Researcher: This site mixes charged, polar and greasy side chains, many on loops, so a binder must satisfy several kinds of chemistry at once. The target is a glycosyltransferase 2-like domain-containing protein from Prevotellaceae, and the binder is a nanobody.

The target sequence: MTLPKVSVVTVCYNSDKLLQKTITNVLRQTYENLEYIIIDGASTDSTAQVIDSFRPRLTTVVSEPDSGIYDAMNKGVRLATGEWVIFMNAGDGFAADDVLQRVFAEEHAADVIYGDVVKRGVIRKAEAPHNGHRMFFCHQSALTRTACLREYPFDIRHRMSADFKLFKQLFLAGKRFLQLDFPIADFDVTGVSNSLRSAGLKDNIRVISEVDSFKERLRLLPRLYFVYFMCRLRGR

The starting nanobody: QLQLVESGGGLVQAGGSLRLSCTASGSTYRMGWFRQGPGKEREFVAYIDRDGDEIYYADSVKGRFTISRDNAKNTLYLQMNSLKSEDTAVYYCAAGYGYTEANDVWGKGTRVTVSS

The two are predicted to dock like this:
């Protein structure tokens, strides 16, 4: 079969307008073999009304408290019945209506398929697969085999970099990464505040320390500690 | 739409203390305090996630300031002790929609003046 089932997972929390945009975007996909899972973190805004307005077009909806975004994403993986999972969290979307159709126009011998993103109207190119101090793609662009996400769930102890940890684990386990040369995801969220940069760097340092070999830690950590220290000196 | 309202600013002598509050009109995931001193760019002060598991401070305030929140009241706090003249600034509360790291929503600020 050249048309594998794809589980699209949207997680949301108190983001009713962003959720409406994402659902509308996802439902425009021309790809037919798609299930759509919504994980709501027990929102108190109009999220329930937004979900109800799309209910006949949604496959599964869960509304309950969570322990952060990665906990919610793990819930979506546990409910997924597709061969592939992609996360389109509230505020994210596909770059075009035919992205999934284009991805699966041919069969792939891969465990993770990823590509470029459009961020605030500008294409941000992914990089070739490598083991580094940060991800070589934006997680919004990744289709991942469901089995991989079940073998390596998001570690919710990493509040900012659980995705980095997961994809580094997959890479170091020899999973196959396929880079596509077009935008998969689009998001127009205000950029990440410089005020959280040192916290994100600290979490990345923790990931490398937990997952990488001693030799890789010697290669990766010195520069990352330097950047982290400089962020601290500038109050970031 | 989400709104943030700061309070608790004022004039205080160096070495004194103030407690800032920020009331949100709805539940938020991440919240933070920022400040802008005279002739300076806005700078990070402190941040806290919803559950209080991730708390971060700027080095200039670490050990003197304590961030906390009361989710039942949708209120963020900043306890400021051992205040210095360089702490004089307009203090802003910030939050993002949903799980995002972005600071999509800002309060109007509350002025803190530390006199010598």
């Amino acid at each position: 079969m050249t048309l594998p089932k794809v589980s699209v997972v949207t997680v949301c929390y108190n983001s009713d307008k962003l959720l409406q945009k994402t659902i509308t975007n996802v439902l425009r996909q021309t790809y037919e073999n798609l299930e759509y899972i919504i994980i709501d973190g027990a929102s108190t805004d109009s999220t329930a009304q937004v979900i109800d307005s799309f209910r006949p077009r949604l496959t599964t909806v869960v509304s309950e408290p969570d322990s952060g975004i990665y906990d919610a994403m793990n819930k979506g993986v546990r409910l997924a019945t597709g061969e592939w999972v992609i996360f389109m969290n509230a505020g994210d979307g596909f770059a075009a209506d035919d992205v999934l159709q284009r991805v699966f126009a041919e069969e792939h011998a891969a465990d993770v398929i990823y590509g470029d993103v459009v961020k605030r109207g500008v294409i941000r190119k992914a990089e070739a697969p490598h083991n580094g101090h940060r991800m070589f793609f934006c997680h919004q662009s990744a289709l991942t085999r469901t089995a991989c996400l079940r073998e390596y769930p998001f570690d919710i102890r990493h509040r900012m970099s659980a995705d980095f940890k997961l994809f580094k684990q997959l890479f170091l386990a020899g999973k196959r990464f396929l880079q596509l040369d077009f935008p998969i995801a689009d998001f127009d969220v205000t950029g990440v505040s410089n005020s959280l940069r040192s916290a994100g760097l600290k979490d990345n340092i923790r990931v490398i320390s937990e997952v990488d070999s001693f030799k890789e830690r010697l290669r990766l950590l010195p520069r990352l500690y330097f950047v982290y220290f400089m962020c601290r000196l500038r109050g970031r | 739409q989400l709104q943030l309202v700061e309070s608790g600013g004022g004039l205080v002598q160096a070495g004194g203390s103030l407690r800032l509050s920020c009331t949100a009109s709805g539940s938020t995931y991440r919240m933070g305090w920022f400040r802008q001193g005279p002739g300076k760019e806005r700078e990070f002060v402190a941040y806290i996630d919803r559950d209080g598991d991730e708390i971060y401070y700027a080095d200039s305030v670490k050990g003197r300031f304590t961030i906390s929140r009361d989710n039942a009241k949708n209120t963020l706090y900043l306890q400021m002790n051992s205040l210095k003249s360089e702490d004089t600034a307009v203090y802003y509360c910030a939050a993002g929609y949903g799980y995002t790291e972005a600071n999509d929503v800002w309060g109007k600020g509350t002025r803190v003046t530390v006199s010598s």

Modeller: Every structure and binding outcome here is a computed prediction rather than a measurement. Numbering runs sequentially along each chain, with no antibody scheme, and replacements are always in the binder.

Researcher: What does Y97K do, in the CDR3 loop?

Modeller: It scores about level with the start, which remains the current lead. The tyrosine only grazes target N14 and L18, and the lysine grazes target Y13 and N14, so little seems at stake locally. Elsewhere, binder Y29 and Y99 gain contacts while S27 and R30 lose hydrogen bonds.

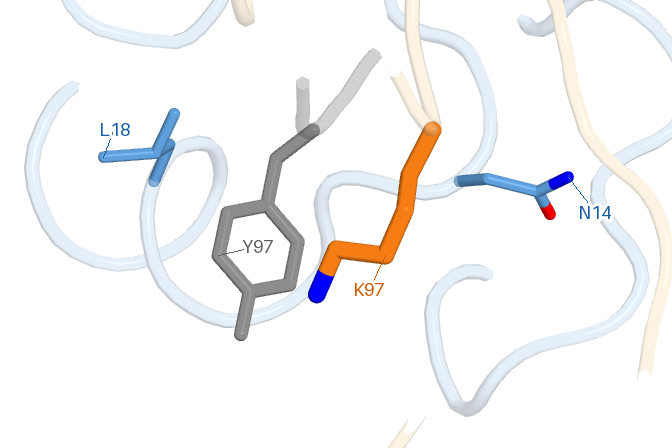
Y97K is shown with the old side chain gray, the new one orange, and target N14 and L18 blue. Each close-up shows one of several predicted models, with close polar atoms joined by dashes; some don't hold up in repeat predictions, and the text doesn't count them.

Researcher: And R30Y, in CDR1?

Modeller: That is predicted to be harmful. The arginine hydrogen-bonds to the backbone of target R159 and rests against M160. With tyrosine, the nanobody has no reliable placement, possibly because those contacts are lost.

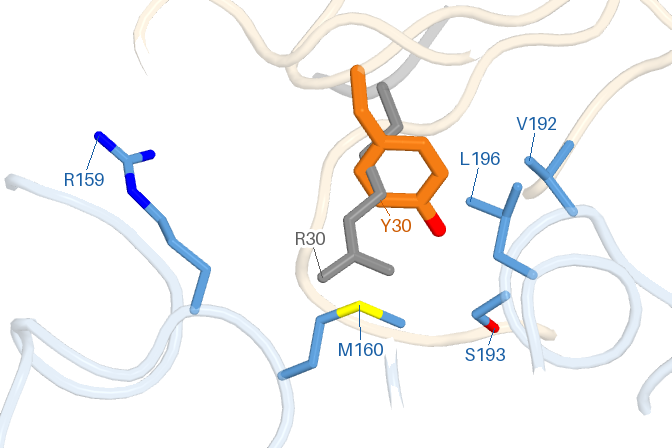
R30Y is shown near target R159, M160, V192 and L196.

Researcher: What about S27G, in the same loop?

Modeller: It scores far below the current lead. The serine hydrogen-bonds to target T44 and, through its backbone, to N14. Glycine removes the hydroxyl and may loosen the loop, but the pose is too uncertain to confirm that.

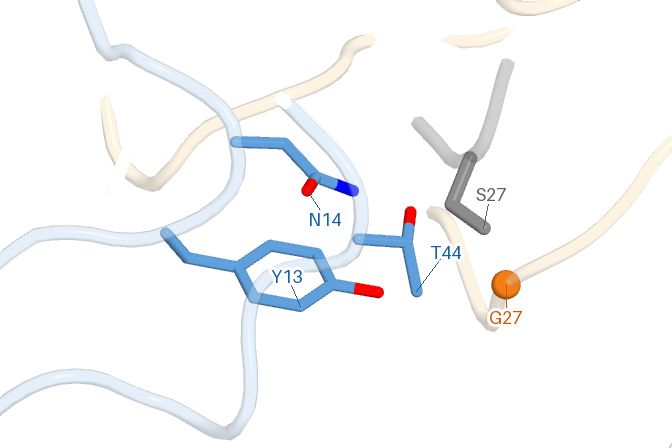
S27G appears beside target Y13, N14 and T44.

Researcher: Suppose D51S in CDR2 comes with Y97S and Y99L in CDR3.

Modeller: By the model, that variant is much less likely to bind. Binder D51 and Y97 hardly meet the target, whereas Y99 nestles among target V11, C12, Y13, D66, G68 and I69 and hydrogen-bonds to D66. Leucine lacks both ring and hydroxyl, making it the main suspect, though no dependable pose emerges and the replacements are not separated.

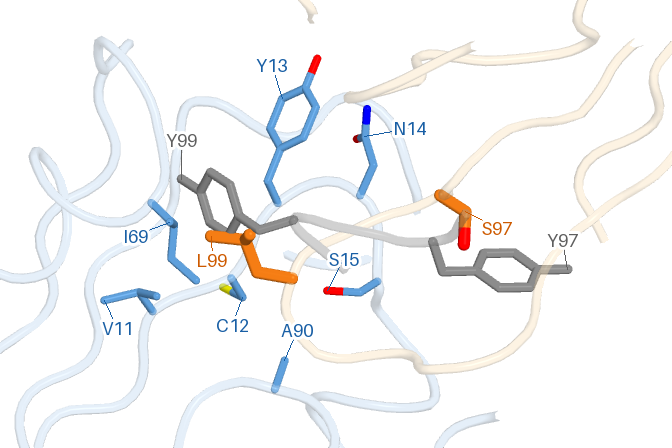
Y99L and Y97S are laid onto the earlier pose, near target V11, C12, Y13 and N14.

Researcher: What happens with S27G, R30Y and Y97K together?

Modeller: The combination scores above the start and becomes the current lead. G27 only brushes target N14. Y30 lies against target V192, where the arginine reaches R159 and M160 instead. K97 now presses on target N14 and forms a salt bridge with D45. Elsewhere, binder K62 no longer sits close to the like charge of target R232, though binder G98 loses its backbone hydrogen bond to target Y13.

None of these replacements helps alone, and two are harmful. They may let the loops settle differently together, but the contacts do not fully explain the reversal.

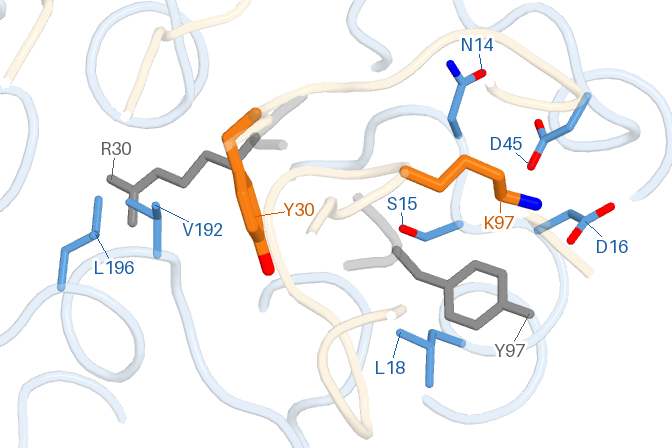
Y97K and R30Y are shown with target N14, D45, V192 and L196.

Researcher: From there, how does T100A in CDR3 fare?

Modeller: It is predicted to be very harmful. The threonine hydrogen-bonds to the backbone of target A90 and fits against V189. Alanine leaves the pose unresolved, suggesting that the hydroxyl, the branched shape or both help seat the loop.

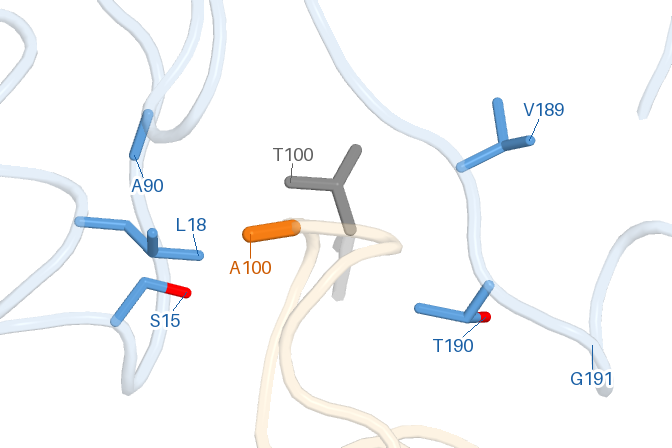
T100A appears with target A90, V189, T190 and G191.

Researcher: And G98L, T100N and D104Y, all in CDR3?

Modeller: Together they score far below the current lead, with no trustworthy placement. G98 skims target Y13, N14 and S15, and D104 skims target S195. Larger side chains might crowd these spots, and asparagine may not reproduce the threonine's bond to target A90. Any of them could be responsible.

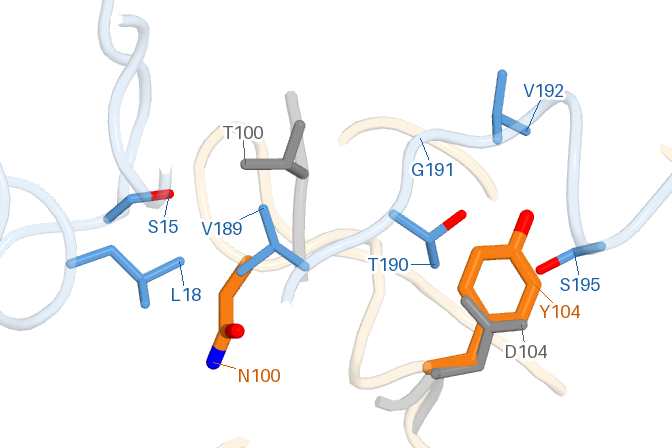
T100N and D104Y are overlaid on the earlier pose, near target V189, T190 and S195.

Researcher: What does Y99D do alone?

Modeller: The model makes binding much less likely. Aspartate gives up the ring that lies among target V11, C12, Y13 and I69, and would put a negative charge near target D66, the tyrosine's hydrogen-bond partner. Both are plausible costs, although its own contacts cannot be established.

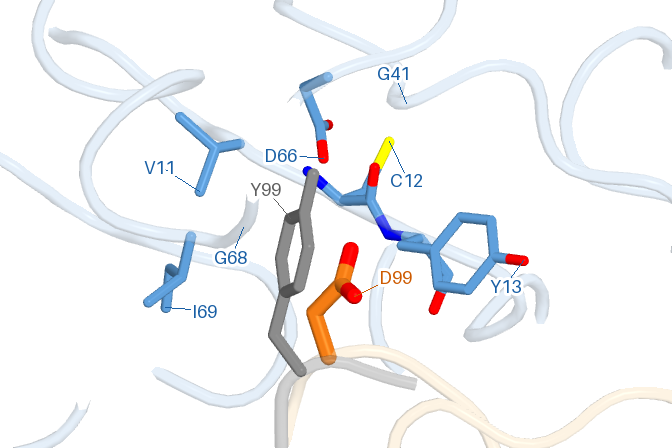
Y99D is laid onto the earlier pose among target V11, Y13, D66 and I69.

Researcher: How about E54W, in CDR2?

Modeller: It is predicted to be helpful and joins the current lead. Glutamate leans only on target R159, while tryptophan covers R159, M160 and A199. Its broad ring probably suits the nonpolar surface formed by methionine, alanine and the arginine's carbon chain. Binder Y56 also gains a hydrogen bond to target S198, while binder Y99 loses touch with target A72.

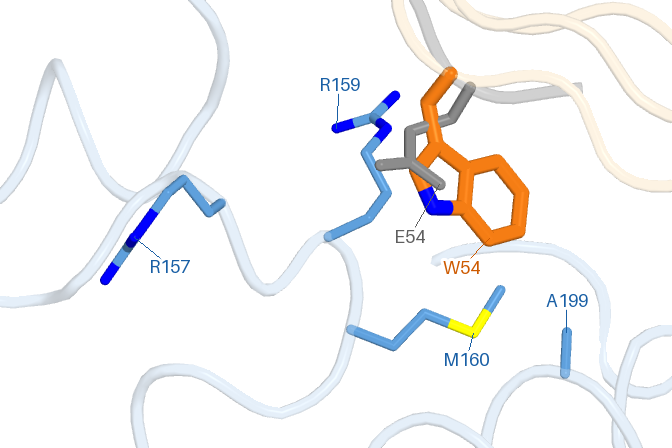
E54W is shown beside target R157, R159, M160 and A199.

Researcher: What of D49N in CDR2, with T100S and D104N?

Modeller: That variant scores far below the current lead. D49 forms a salt bridge with target R159, which the neutral asparagine scarcely reaches. T100 bonds to the backbone of target A90 and contacts T190, whereas serine merely brushes target V189. Position 104 has no persistent contact either way. The losses at 49 and 100 are the likely causes, in unknown shares, so even similar side chains need not be interchangeable.

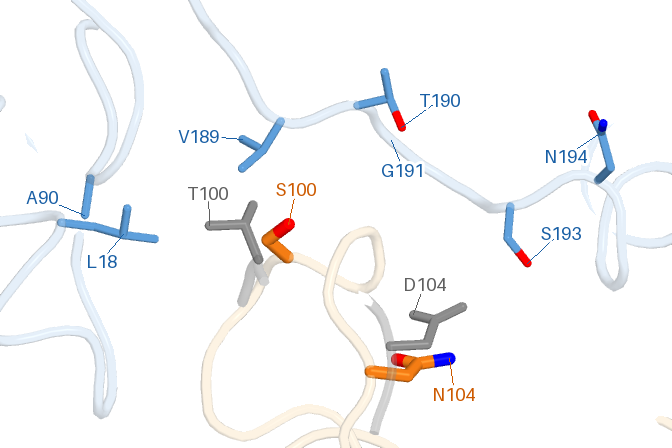
T100S and D104N appear with target A90, V189, T190 and S193.

Researcher: Take Y47F and R50D, in and around CDR2, with D104T.

Modeller: The predicted effect is severely harmful, and the pose is uncertain. Y47 rests on target V192 and L196, which phenylalanine could plausibly still do, and D104 has no stable partner. R50 lies against target Y13 and holds D66 through a salt bridge and a hydrogen bond to its backbone. Reversing that charge is the likeliest problem, though it is not isolated.

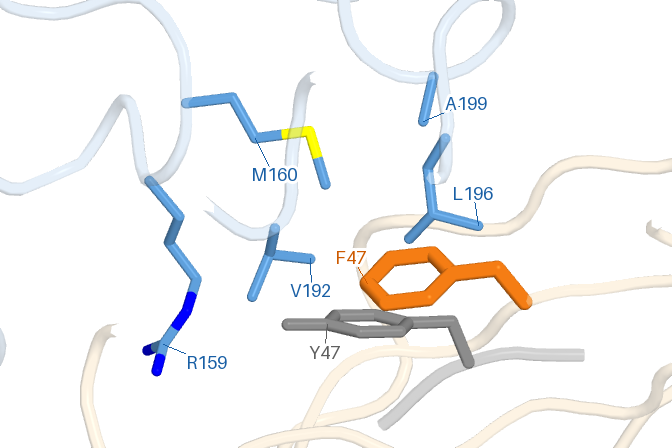
Y47F is shown near target M160, V192, L196 and A199.

Researcher: What does Y99K give?

Modeller: A design much less likely to bind, by the model, and one with no settled placement. Lysine might in principle pair with target D66, but it lacks the flat ring that fits against target V11, C12, Y13 and I69. Since either charge fares badly here, the tyrosine's shape and hydroxyl seem to be what suits this spot.

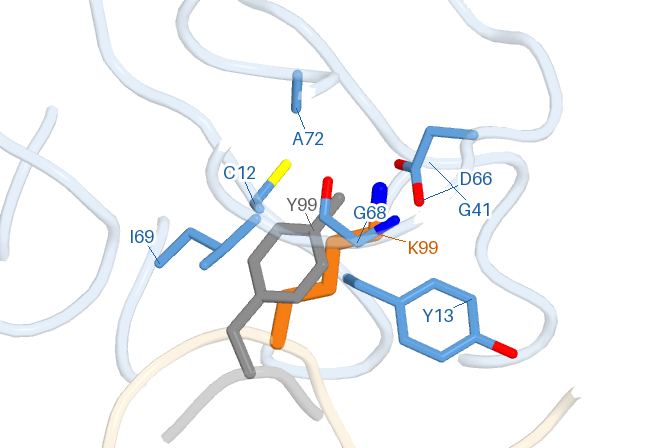
Y99K is overlaid on the earlier pose among target C12, Y13, D66 and I69.

Researcher: And Y30M, D49N and Y99D together?

Modeller: They score far below the current lead. The variant removes the ring against target V192, the charge paired with target R159 and the tyrosine bonded to target D66. Its new contacts are unclear. Y99D is very harmful alone in the preceding lead, so this says little about methionine at 30.

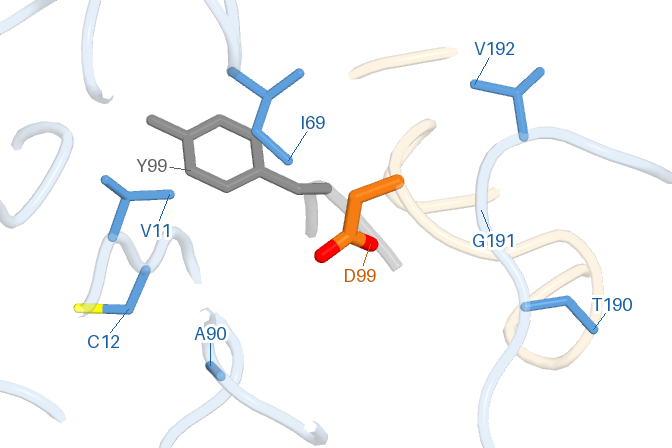
Y99D is laid onto the earlier pose near target V11, C12, I69 and A90.

Researcher: How do R50D, G98L and Y99K fare?

Modeller: These are predicted to be strongly harmful, and no reliable complex emerges. Binder R50 and Y99 both engage target D66, and both are replaced, while leucine adds bulk where G98 skims target Y13, N14 and S15. Y99K alone could account for the result.

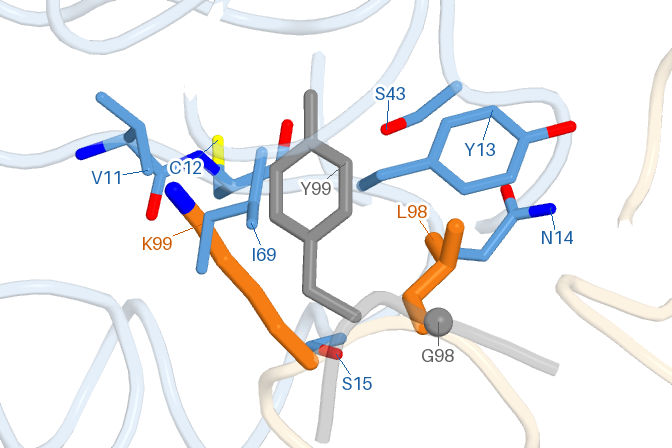
Y99K and G98L are overlaid on the earlier pose beside target C12, Y13, N14 and S15.

Researcher: What about K97Y, restoring the starting residue?

Modeller: It scores above the current lead and is kept. In that lead, K97 contacts target N14 but no longer bridges to D45. The tyrosine only grazes target L18, yet the pose shifts. Binder G27 and G98 gain backbone hydrogen bonds to target N14 and Y13 respectively, and binder Y29 moves its hydrogen bond from the backbone of target I69 to G68. Binder E43 and Y47 lose their packing against target G235 and V192.

The benefit may therefore come from reseating the loops. Tyrosine and lysine score alike in the starting design, so the preference seems to depend on the surrounding sequence.

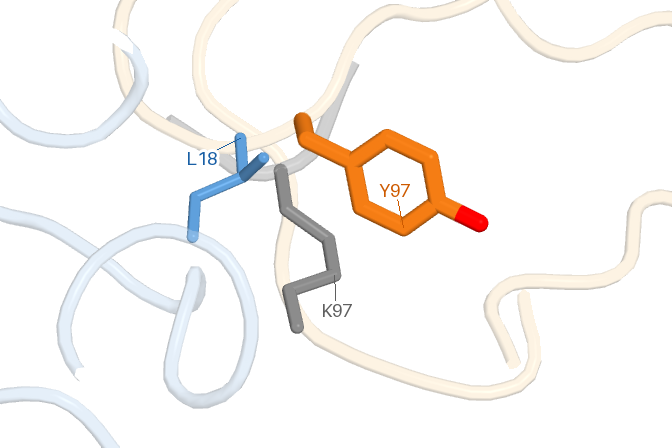
K97Y is shown near target L18, with the old binder laid onto the new pose.

Researcher: Which design is best overall?

Modeller: This last one, which differs from the start by S27G, R30Y and E54W. It scores far above the start, with a confidently predicted interface.

Its sequence: QLQLVESGGGLVQAGGSLRLSCTASGGTYYMGWFRQGPGKEREFVAYIDRDGDWIYYADSVKGRFTISRDNAKNTLYLQMNSLKSEDTAVYYCAAGYGYTEANDVWGKGTRVTVSS

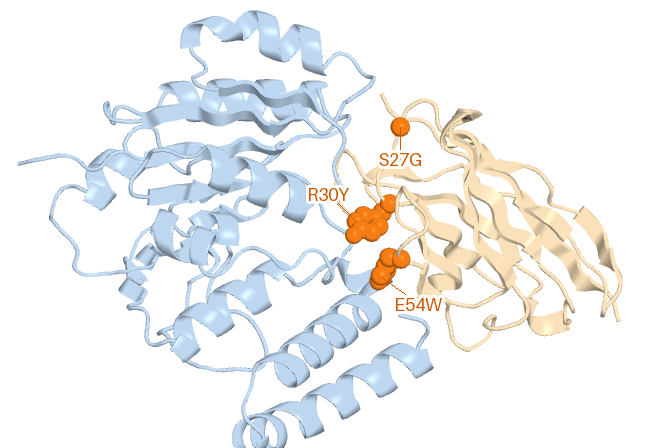
The whole complex shows the target in pale blue and the binder in pale orange, with S27G, R30Y and E54W as orange spheres.

Researcher: So what does this target want from a binder?

Modeller: The predictions favor tyrosine at binder 99, against target V11 to Y13 and I69 and bonded to D66, and threonine at 100, near target A90. They favor tryptophan at 54, across target R159, M160 and A199. Single replacements support each choice.

They also appear to favor an acid at binder 49 for target R159 and arginine at 50 for target D66, with glycine at 98, though that evidence comes from combined replacements. Glycine at 27 and tyrosine at 30 are favored only in combination, and tyrosine at 97 outscores lysine once they and W54 are present.

The modelled results argue against putting a charge at 99, trimming 100 to alanine, or disturbing the salt bridges at 49 and 50. They also warn against judging a loop replacement solely by how it behaves alone.